# Reading the interface of a minibinder against a Streptomyces DUF6197 protein

The binder covers a patch of helices and loops on a DUF6197 family protein from an unclassified Streptomyces, where exposed hydrophobic side chains lie among acidic residues and free backbone groups. Every structure and binding effect here is a computer prediction, plausible perhaps, but never measured.

Target sequence (possibly a single domain): MNPTLPTNPPDDVAVSELPAALRVRPLVIHANTVEATLTEAAWLLRTRGHWQGGSCPDASNREMCIPQWLRPMSIVAAIKCAVSGDPQSDSLIADNALAVVALSLADKPQYGDIFSLEEHIDSWGNEPDRSTDDVVAMLEHLTATLGRAA

Starting binder, 66 residues: NPSIEERLYIAIRAYQKGNTEPIEEFLSQYSIEELEKMVEELEGSENFVWLGAQFKEAVREYKERR

This is the structural model for those sequences.
């Protein structure tokens, strides 16, 4: 198992409930455009689940033995993960994708710095009635809009 | 070697954390005309539009200080 930036996880990953679809599809990571990043983030959220209240369960890695990229994730974490394979790693393309998402939401962010934009997305995602389906639909709609604007 | 966009990104992130030294160093390497062209090019790409918007604000502030 590669503990930092896995591209194809070994079969010895210890999550017995992992859906078979996750084991069949090769992981597509290191997206290098906003459109590709949001496509992959939607797939991660659909297949891993949407996490509320933080980037992922056990963010300090004290208890869970599986990599964070196999855990449920926040929207922000999934976008970061789509670029680097690490749901906690900042990057140029992830930040631009985050801005595209934050600005697409019905309520607009007050400030344009990346910390404010992340907080804005987290606030939307952490609403109690916000389902994984809602989050995936939002990202897929936005990605489809970007593809048509070409 | 990091691209000019990645170098700028590092400087913008530092600036947003309160460390102005990297963005001031970046800005000092170019003329105002060059900086404005860079803003336009970044804002023209959906992959860098956020970076361009943040850089545009930094360039505006830089011009006001001169």
């Amino acid at each position: 198992m590669n503990p930092t930036l896995p591209t194809n996880p070994p079969d010895d990953v210890a999550v017995s409930e992992l859906p078979a679809a996750l084991r069949v599809r090769p992981l597509v990571i290191h997206a290098n455009t906003v459109e590709a990043t949001l496509t992959e983030a939607a797939w991660l959220l659909r297949t891993r689940g949407h996490w509320q209240g933080g980037s992922c369960p056990d963010a300090s890695n004290r208890e869970m033995c599986i990599p964070q990229w196999l855990r449920p994730m926040s929207i922000v974490a999934a976008i970061k993960c789509a670029v680097s394979g690490d749901p906690q790693s900042d990057s140029l393309i992830a930040d631009n994708a985050l801005a595209v998402v934050a600005l697409s939401l019905a309520d607009k962010p007050q400030y344009g710095d990346i910390f404010s934009l992340e907080e804005h997305i987290d606030s939307w995602g952490n609403e109690p009635d916000r389902s994984t389906d809602d989050v995936v639909a939002m990202l897929e709609h936005l990605t489809a809009t970007l593809g048509r604007a070409a | 070697n990091p691209s000019i966009e990645e170098r700028l990104y590092i400087a913008i992130r530092a600036y947003q954390k309160g460390n102005t030294e990297p963005i001031e160093e970046f800005l000092s390497q170019y003329s105002i005309e060059e900086l404005e062209k860079m803003v336009e090019e970044l804002e023209g790409s959906e992959n860098f539009v956020w970076l361009g918007a943040q850089f545009k604000e930094a360039v505006r502030e830089y011009k006001e200080r001169r």

The binder's first helix lies across target D90 to D95 and D113 to F115. A loop and the beginning of its fourth helix gather around target N96. All mutations are in the binder, and each design is built on and compared with the running best, initially the starting sequence.

## The fourth helix and its neighbours

W50L/Q54H changes two residues that hydrogen bond to the backbone of target G112. W50 also rests against target D95, N96, A99 and I114. The design is predicted to bind far worse, and the model cannot place it reliably. Leucine has neither tryptophan's broad face nor its ring NH, a plausible cost, though Q54H may contribute too.

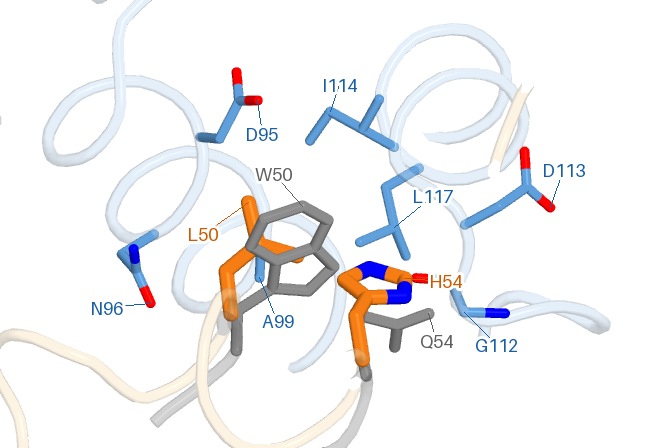
W50L/Q54H overlaid on the earlier pose near target N96, G112 and I114, with old side chains gray, new ones orange and target residues blue. Dashes in these pictures mark polar contacts in a single prediction; the text counts only contacts that most of the models share.

## The first helix and the acidic patch

Y9H/R13H replaces a tyrosine that touches target S91, L92 and D95 and an arginine that forms salt bridges with target D90 and D95. Computed binding goes down. H9 keeps most of the tyrosine's contacts, while H13 hydrogen bonds to D90 and touches target F115 but makes neither salt bridge. A shorter, mostly neutral side chain probably serves these carboxylates less well.

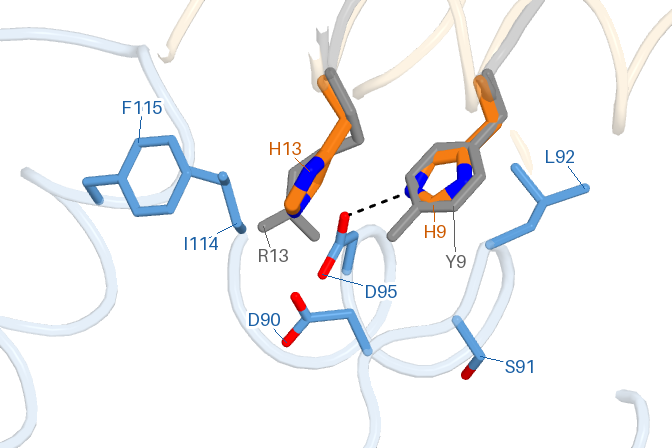
Y9H/R13H beside target D90, S91, L92 and D95.

In Q16K/Q54E, both original glutamines hydrogen bond to target backbone, Q16 at I114 and Q54 at G112. Q16 also leans on target D113. Computed binding drops sharply, leaving no dependable pose. Glutamate cannot donate a hydrogen bond to a backbone carbonyl, and lysine may fit poorly where an amide sat, so either could be responsible.

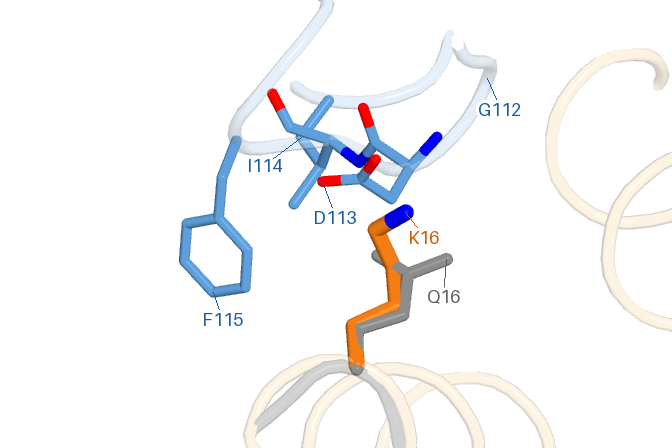
Q16K overlaid on the earlier pose, near target D113, I114 and F115.

E6A/K17E alters E6, which only grazes target L92, and K17, which lies against target F115. This pair is predicted to bind much worse, with its placement uncertain. Swapping a positive charge for a negative one near an acidic surface is a reasonable suspect.

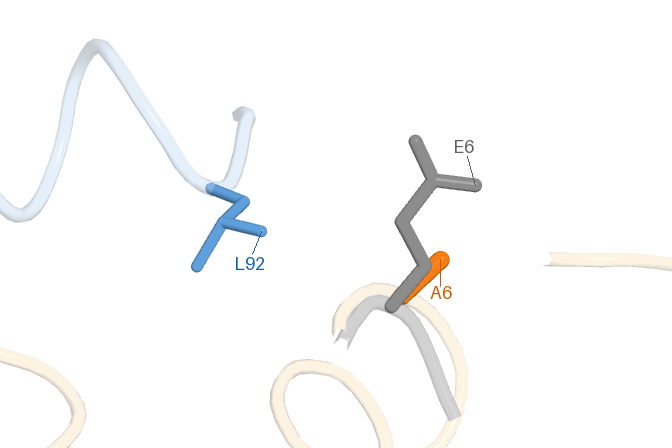
E6A overlaid on the earlier pose, next to target L92.

## The loop around target N96

N47Q/L51P changes two residues whose backbones hydrogen bond to target N96. N47 also touches target T33 and bonds to the backbone of target V34, while L51 contacts target L92. Computed binding falls a long way, and no convincing complex emerges. Proline has no backbone NH to offer N96, and the longer glutamine may overshoot V34.

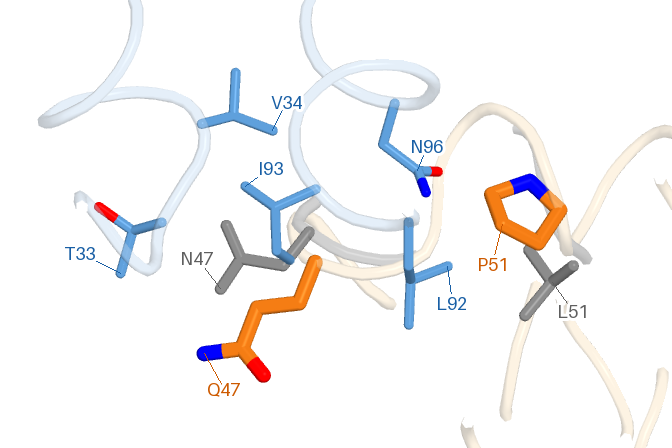
N47Q/L51P overlaid on the earlier pose, with target T33, V34, L92 and N96.

## The ends of the first helix

E6G/K17M again replaces the light touch of E6 on target L92 and the contact of K17 with target F115. The result is predicted to bind far worse. M17 still meets F115, but G6 has no lasting contact and the binder shifts position. Glycine may loosen the helix, and methionine gives up a potentially useful charge.

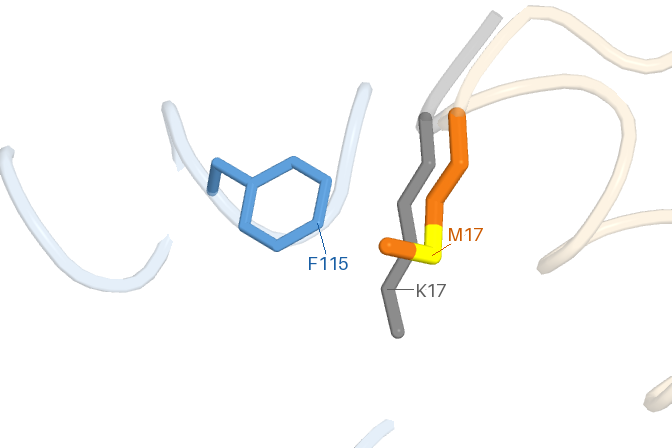
K17M beside target F115.

With E5L/K17Y, the residues replaced are E5, which skims target L92, and the lysine on target F115. Computed binding goes down. L5 still only skims L92 and Y17 still rests on F115, so the contacts do not explain the loss.

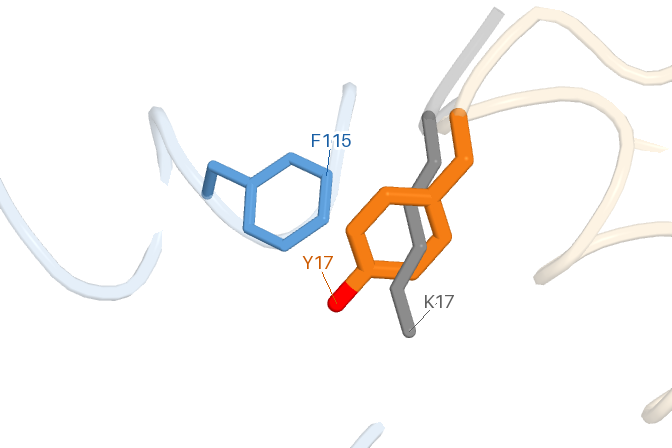
K17Y beside target F115.

E5A/E6F removes both glutamates at the fringe of target L92. The design is predicted to bind much worse and has no trustworthy pose. Such faint original contacts offer little explanation, although acidic residues near a helix's N-terminus often help stabilize it.

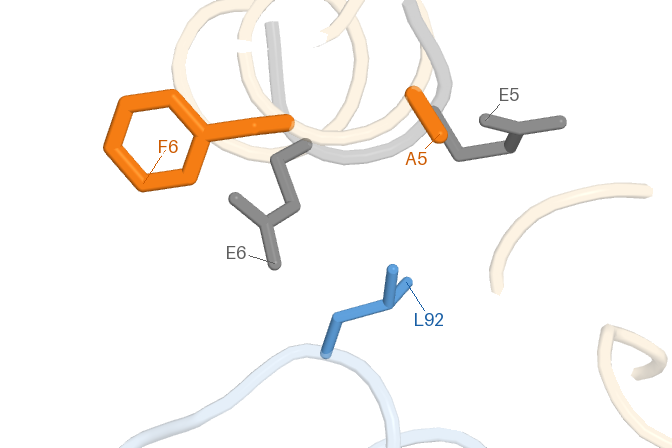
E5A/E6F overlaid on the earlier pose, near target L92.

## The first helix between target D95 and F115

Y9H/Q16N shortens two side chains: the tyrosine that hydrogen bonds to target D95 and the S91 backbone, and the glutamine that meets target D113 and the I114 backbone. Computed binding goes up, and this becomes the running best.

H9 gives up the S91 hydrogen bond but retains the D95 bond and the packing. N16 keeps the glutamine's contacts and adds target F115. Binder R13 leaves I114 and gains a salt bridge to target E118, though it also nears the like-charged target K80. Binder E46 no longer sits close to target E35. The shorter residues may let the helix settle more snugly, but neither earns the credit alone. Histidine is evidently acceptable at position 9, which points to R13H as the likelier problem earlier.

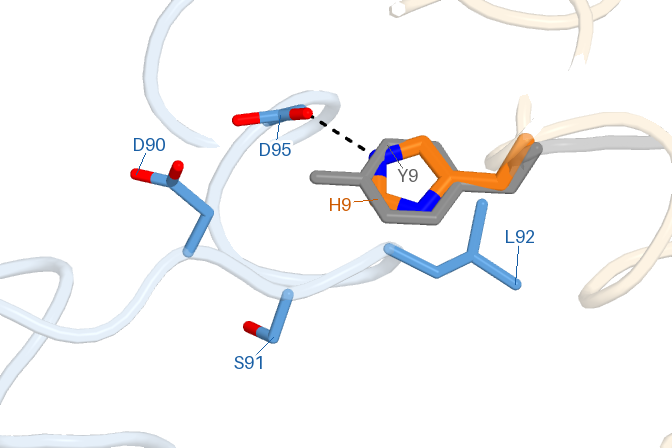
Y9H among target D90, S91, L92 and D95.

N16M/E46D replaces the new asparagine, with its bond to the target I114 backbone, and a loop glutamate that brushes target V34, L146 and A149. Computed binding drops steeply. M16 touches only target D113, D46 rests on L146, and binder R13 loses its salt bridge to target E118. Methionine's inability to make the amide's hydrogen bond is a likely part of the cost.

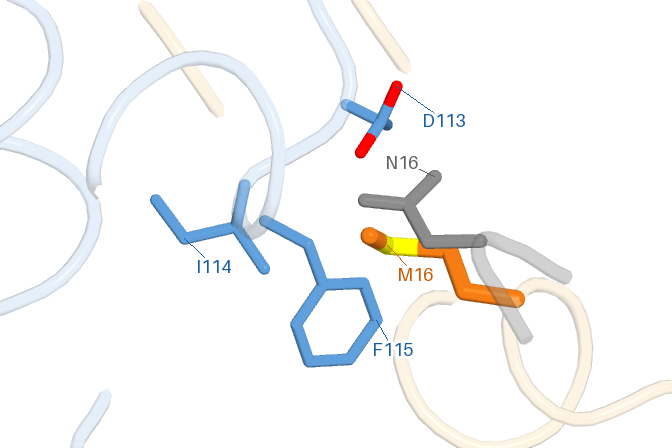
N16M near target D113, I114 and F115.

## The loop beside target L92 and I93

E46D/F48W shortens that same peripheral glutamate and enlarges the phenylalanine sitting on target L92. This design is predicted to bind far worse. W48 reaches target I93, as does binder N47, and binder V49 meets target V100. However, N47 loses its backbone bond to target N96, and binder H9 stops packing against target D95. The bulky indole may displace the loop, but E46D has now appeared in two poor designs and could share the blame.

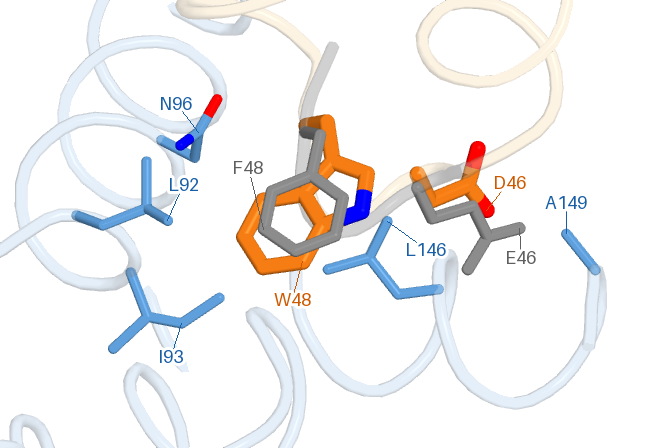
E46D/F48W with target L92, I93, N96 and L146.

E43M/F48Y changes a third-helix glutamate with no persistent target contact, along with the phenylalanine on target L92. It is predicted to bind better and becomes the running best, carrying Y9H/Q16N forward. Y48 spans target L92 and I93, binder N16 now also packs against target I114, and M43 stays clear of the target.

Tyrosine may extend the contact without tryptophan's bulk. Reaching I93 cannot be the whole story, since W48 does so too, and removing a negative charge at position 43 could also help.

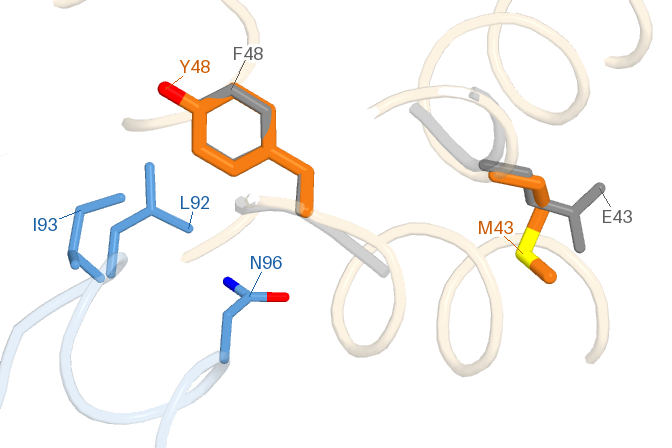
E43M/F48Y with target L92, I93 and N96.

E21K/E46V involves E21, on the second helix and out of steady contact, and E46, now glancing off target V34, A149 and A150. Computed binding is essentially unchanged, so neither mutation is kept. K21 makes no lasting contact, V46 only brushes the target, and binder Y48 loses target I93. Both positions seem to allow some variation, unless the effects cancel.

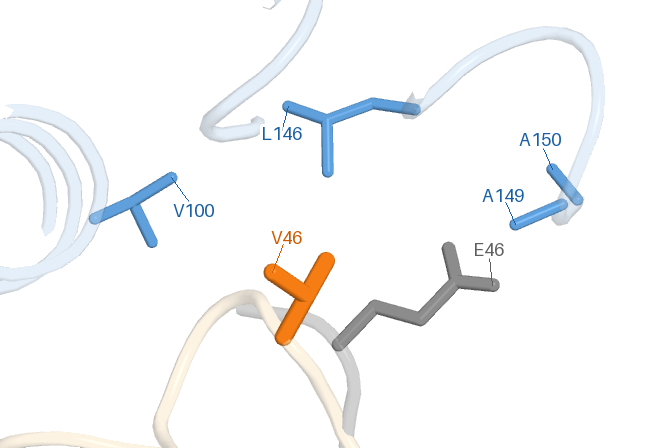
E46V near target V100, L146, A149 and A150.

## The contact with target D113 to F115

N16H/E46V pairs the same loop mutation with replacement of N16, which touches target D113, I114 and F115 and bonds to the I114 backbone. Computed binding goes down. H16 preserves the hydrogen bond but loses the packing on I114, and binder Y48 again loses target I93. Because E46V was tolerated alongside E21K, histidine is the likelier cause, perhaps fitting less closely than asparagine.

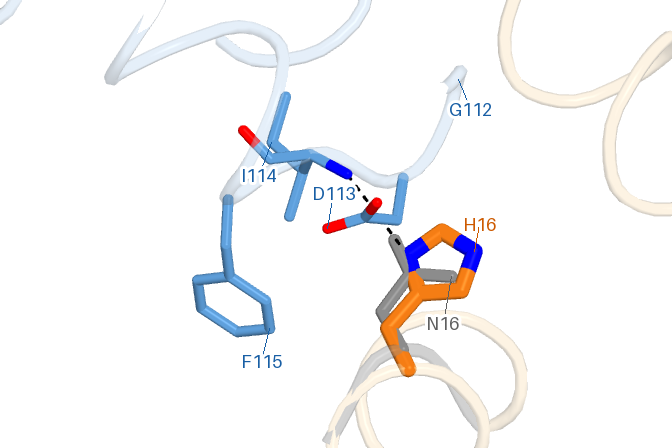
N16H beside target G112, D113, I114 and F115.

N16H/K17M changes both binder residues that lie against target F115. The pair is predicted to bind worse. Both still touch F115, but H16 again lacks the I114 packing. New contacts from binder R13 to target I114 and binder W50 to target L117 apparently do not compensate for the poorer fit or the lost charge.

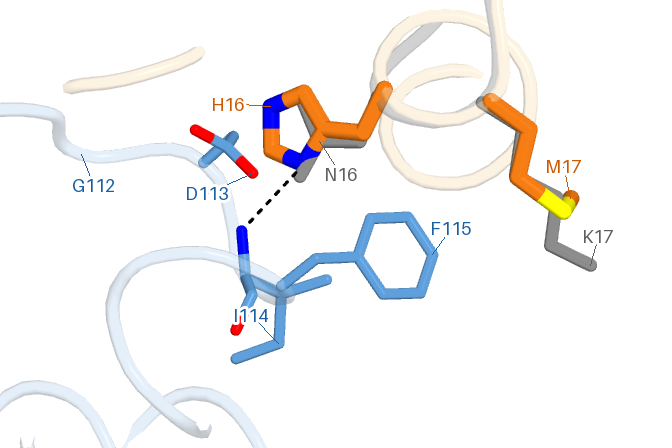
N16H/K17M beside target D113, I114 and F115.

N16T/Y48P replaces the asparagine at target D113 to F115 and the tyrosine covering target L92 and I93. Computed binding falls heavily, and the model finds no reliable arrangement. Threonine may be too short to reach the I114 backbone, while proline removes the aromatic contact and constrains the loop.

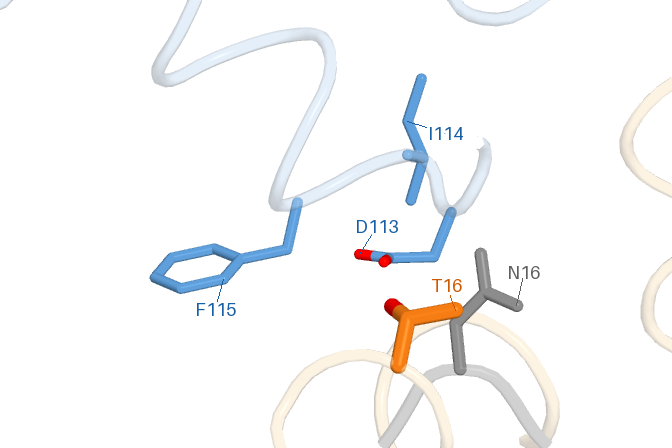
N16T overlaid on the earlier pose, near target D113, I114 and F115.

## What this surface asks of a binder

The best design overall carries Y9H/Q16N/E43M/F48Y. It is predicted to bind far better than the starting binder, with a confidently modelled interface.

Its sequence: NPSIEERLHIAIRAYNKGNTEPIEEFLSQYSIEELEKMVEELMGSENYVWLGAQFKEAVREYKERR

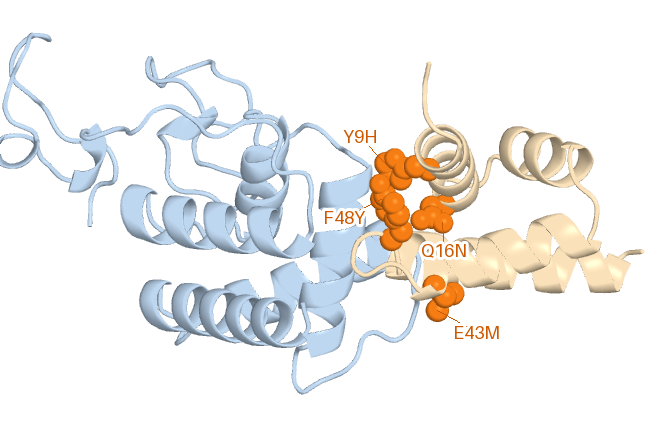
The whole final complex, with the target pale blue, the binder pale orange and side chains that differ from the start as orange spheres.

Mutations always come in pairs here, so preferences at single positions are inferences. On the binder's first helix, the predictions favor histidine at 9 against target D95, arginine at 13 among target D90, D95 and E118, and a compact amide at 16 that both bonds to and packs on target I114. Lysine at 17, beside target F115, is worth keeping, since every design replacing it is predicted to bind worse.

In the binder's loop and fourth helix, they favor asparagine at 47, tyrosine at 48 over target L92 and I93, and an undisturbed backbone from 49 to 51 facing target N96. Tryptophan at 50 supplies a broad hydrophobic face and, together with glutamine at 54, hydrogen bonds to target G112.

The predictions argue against proline at binder 48 or 51, tryptophan at 48, aspartate at 46, and new negative charges at 17 or 54. They also give reason to leave binder E5 and E6 alone, however little those residues touch the target.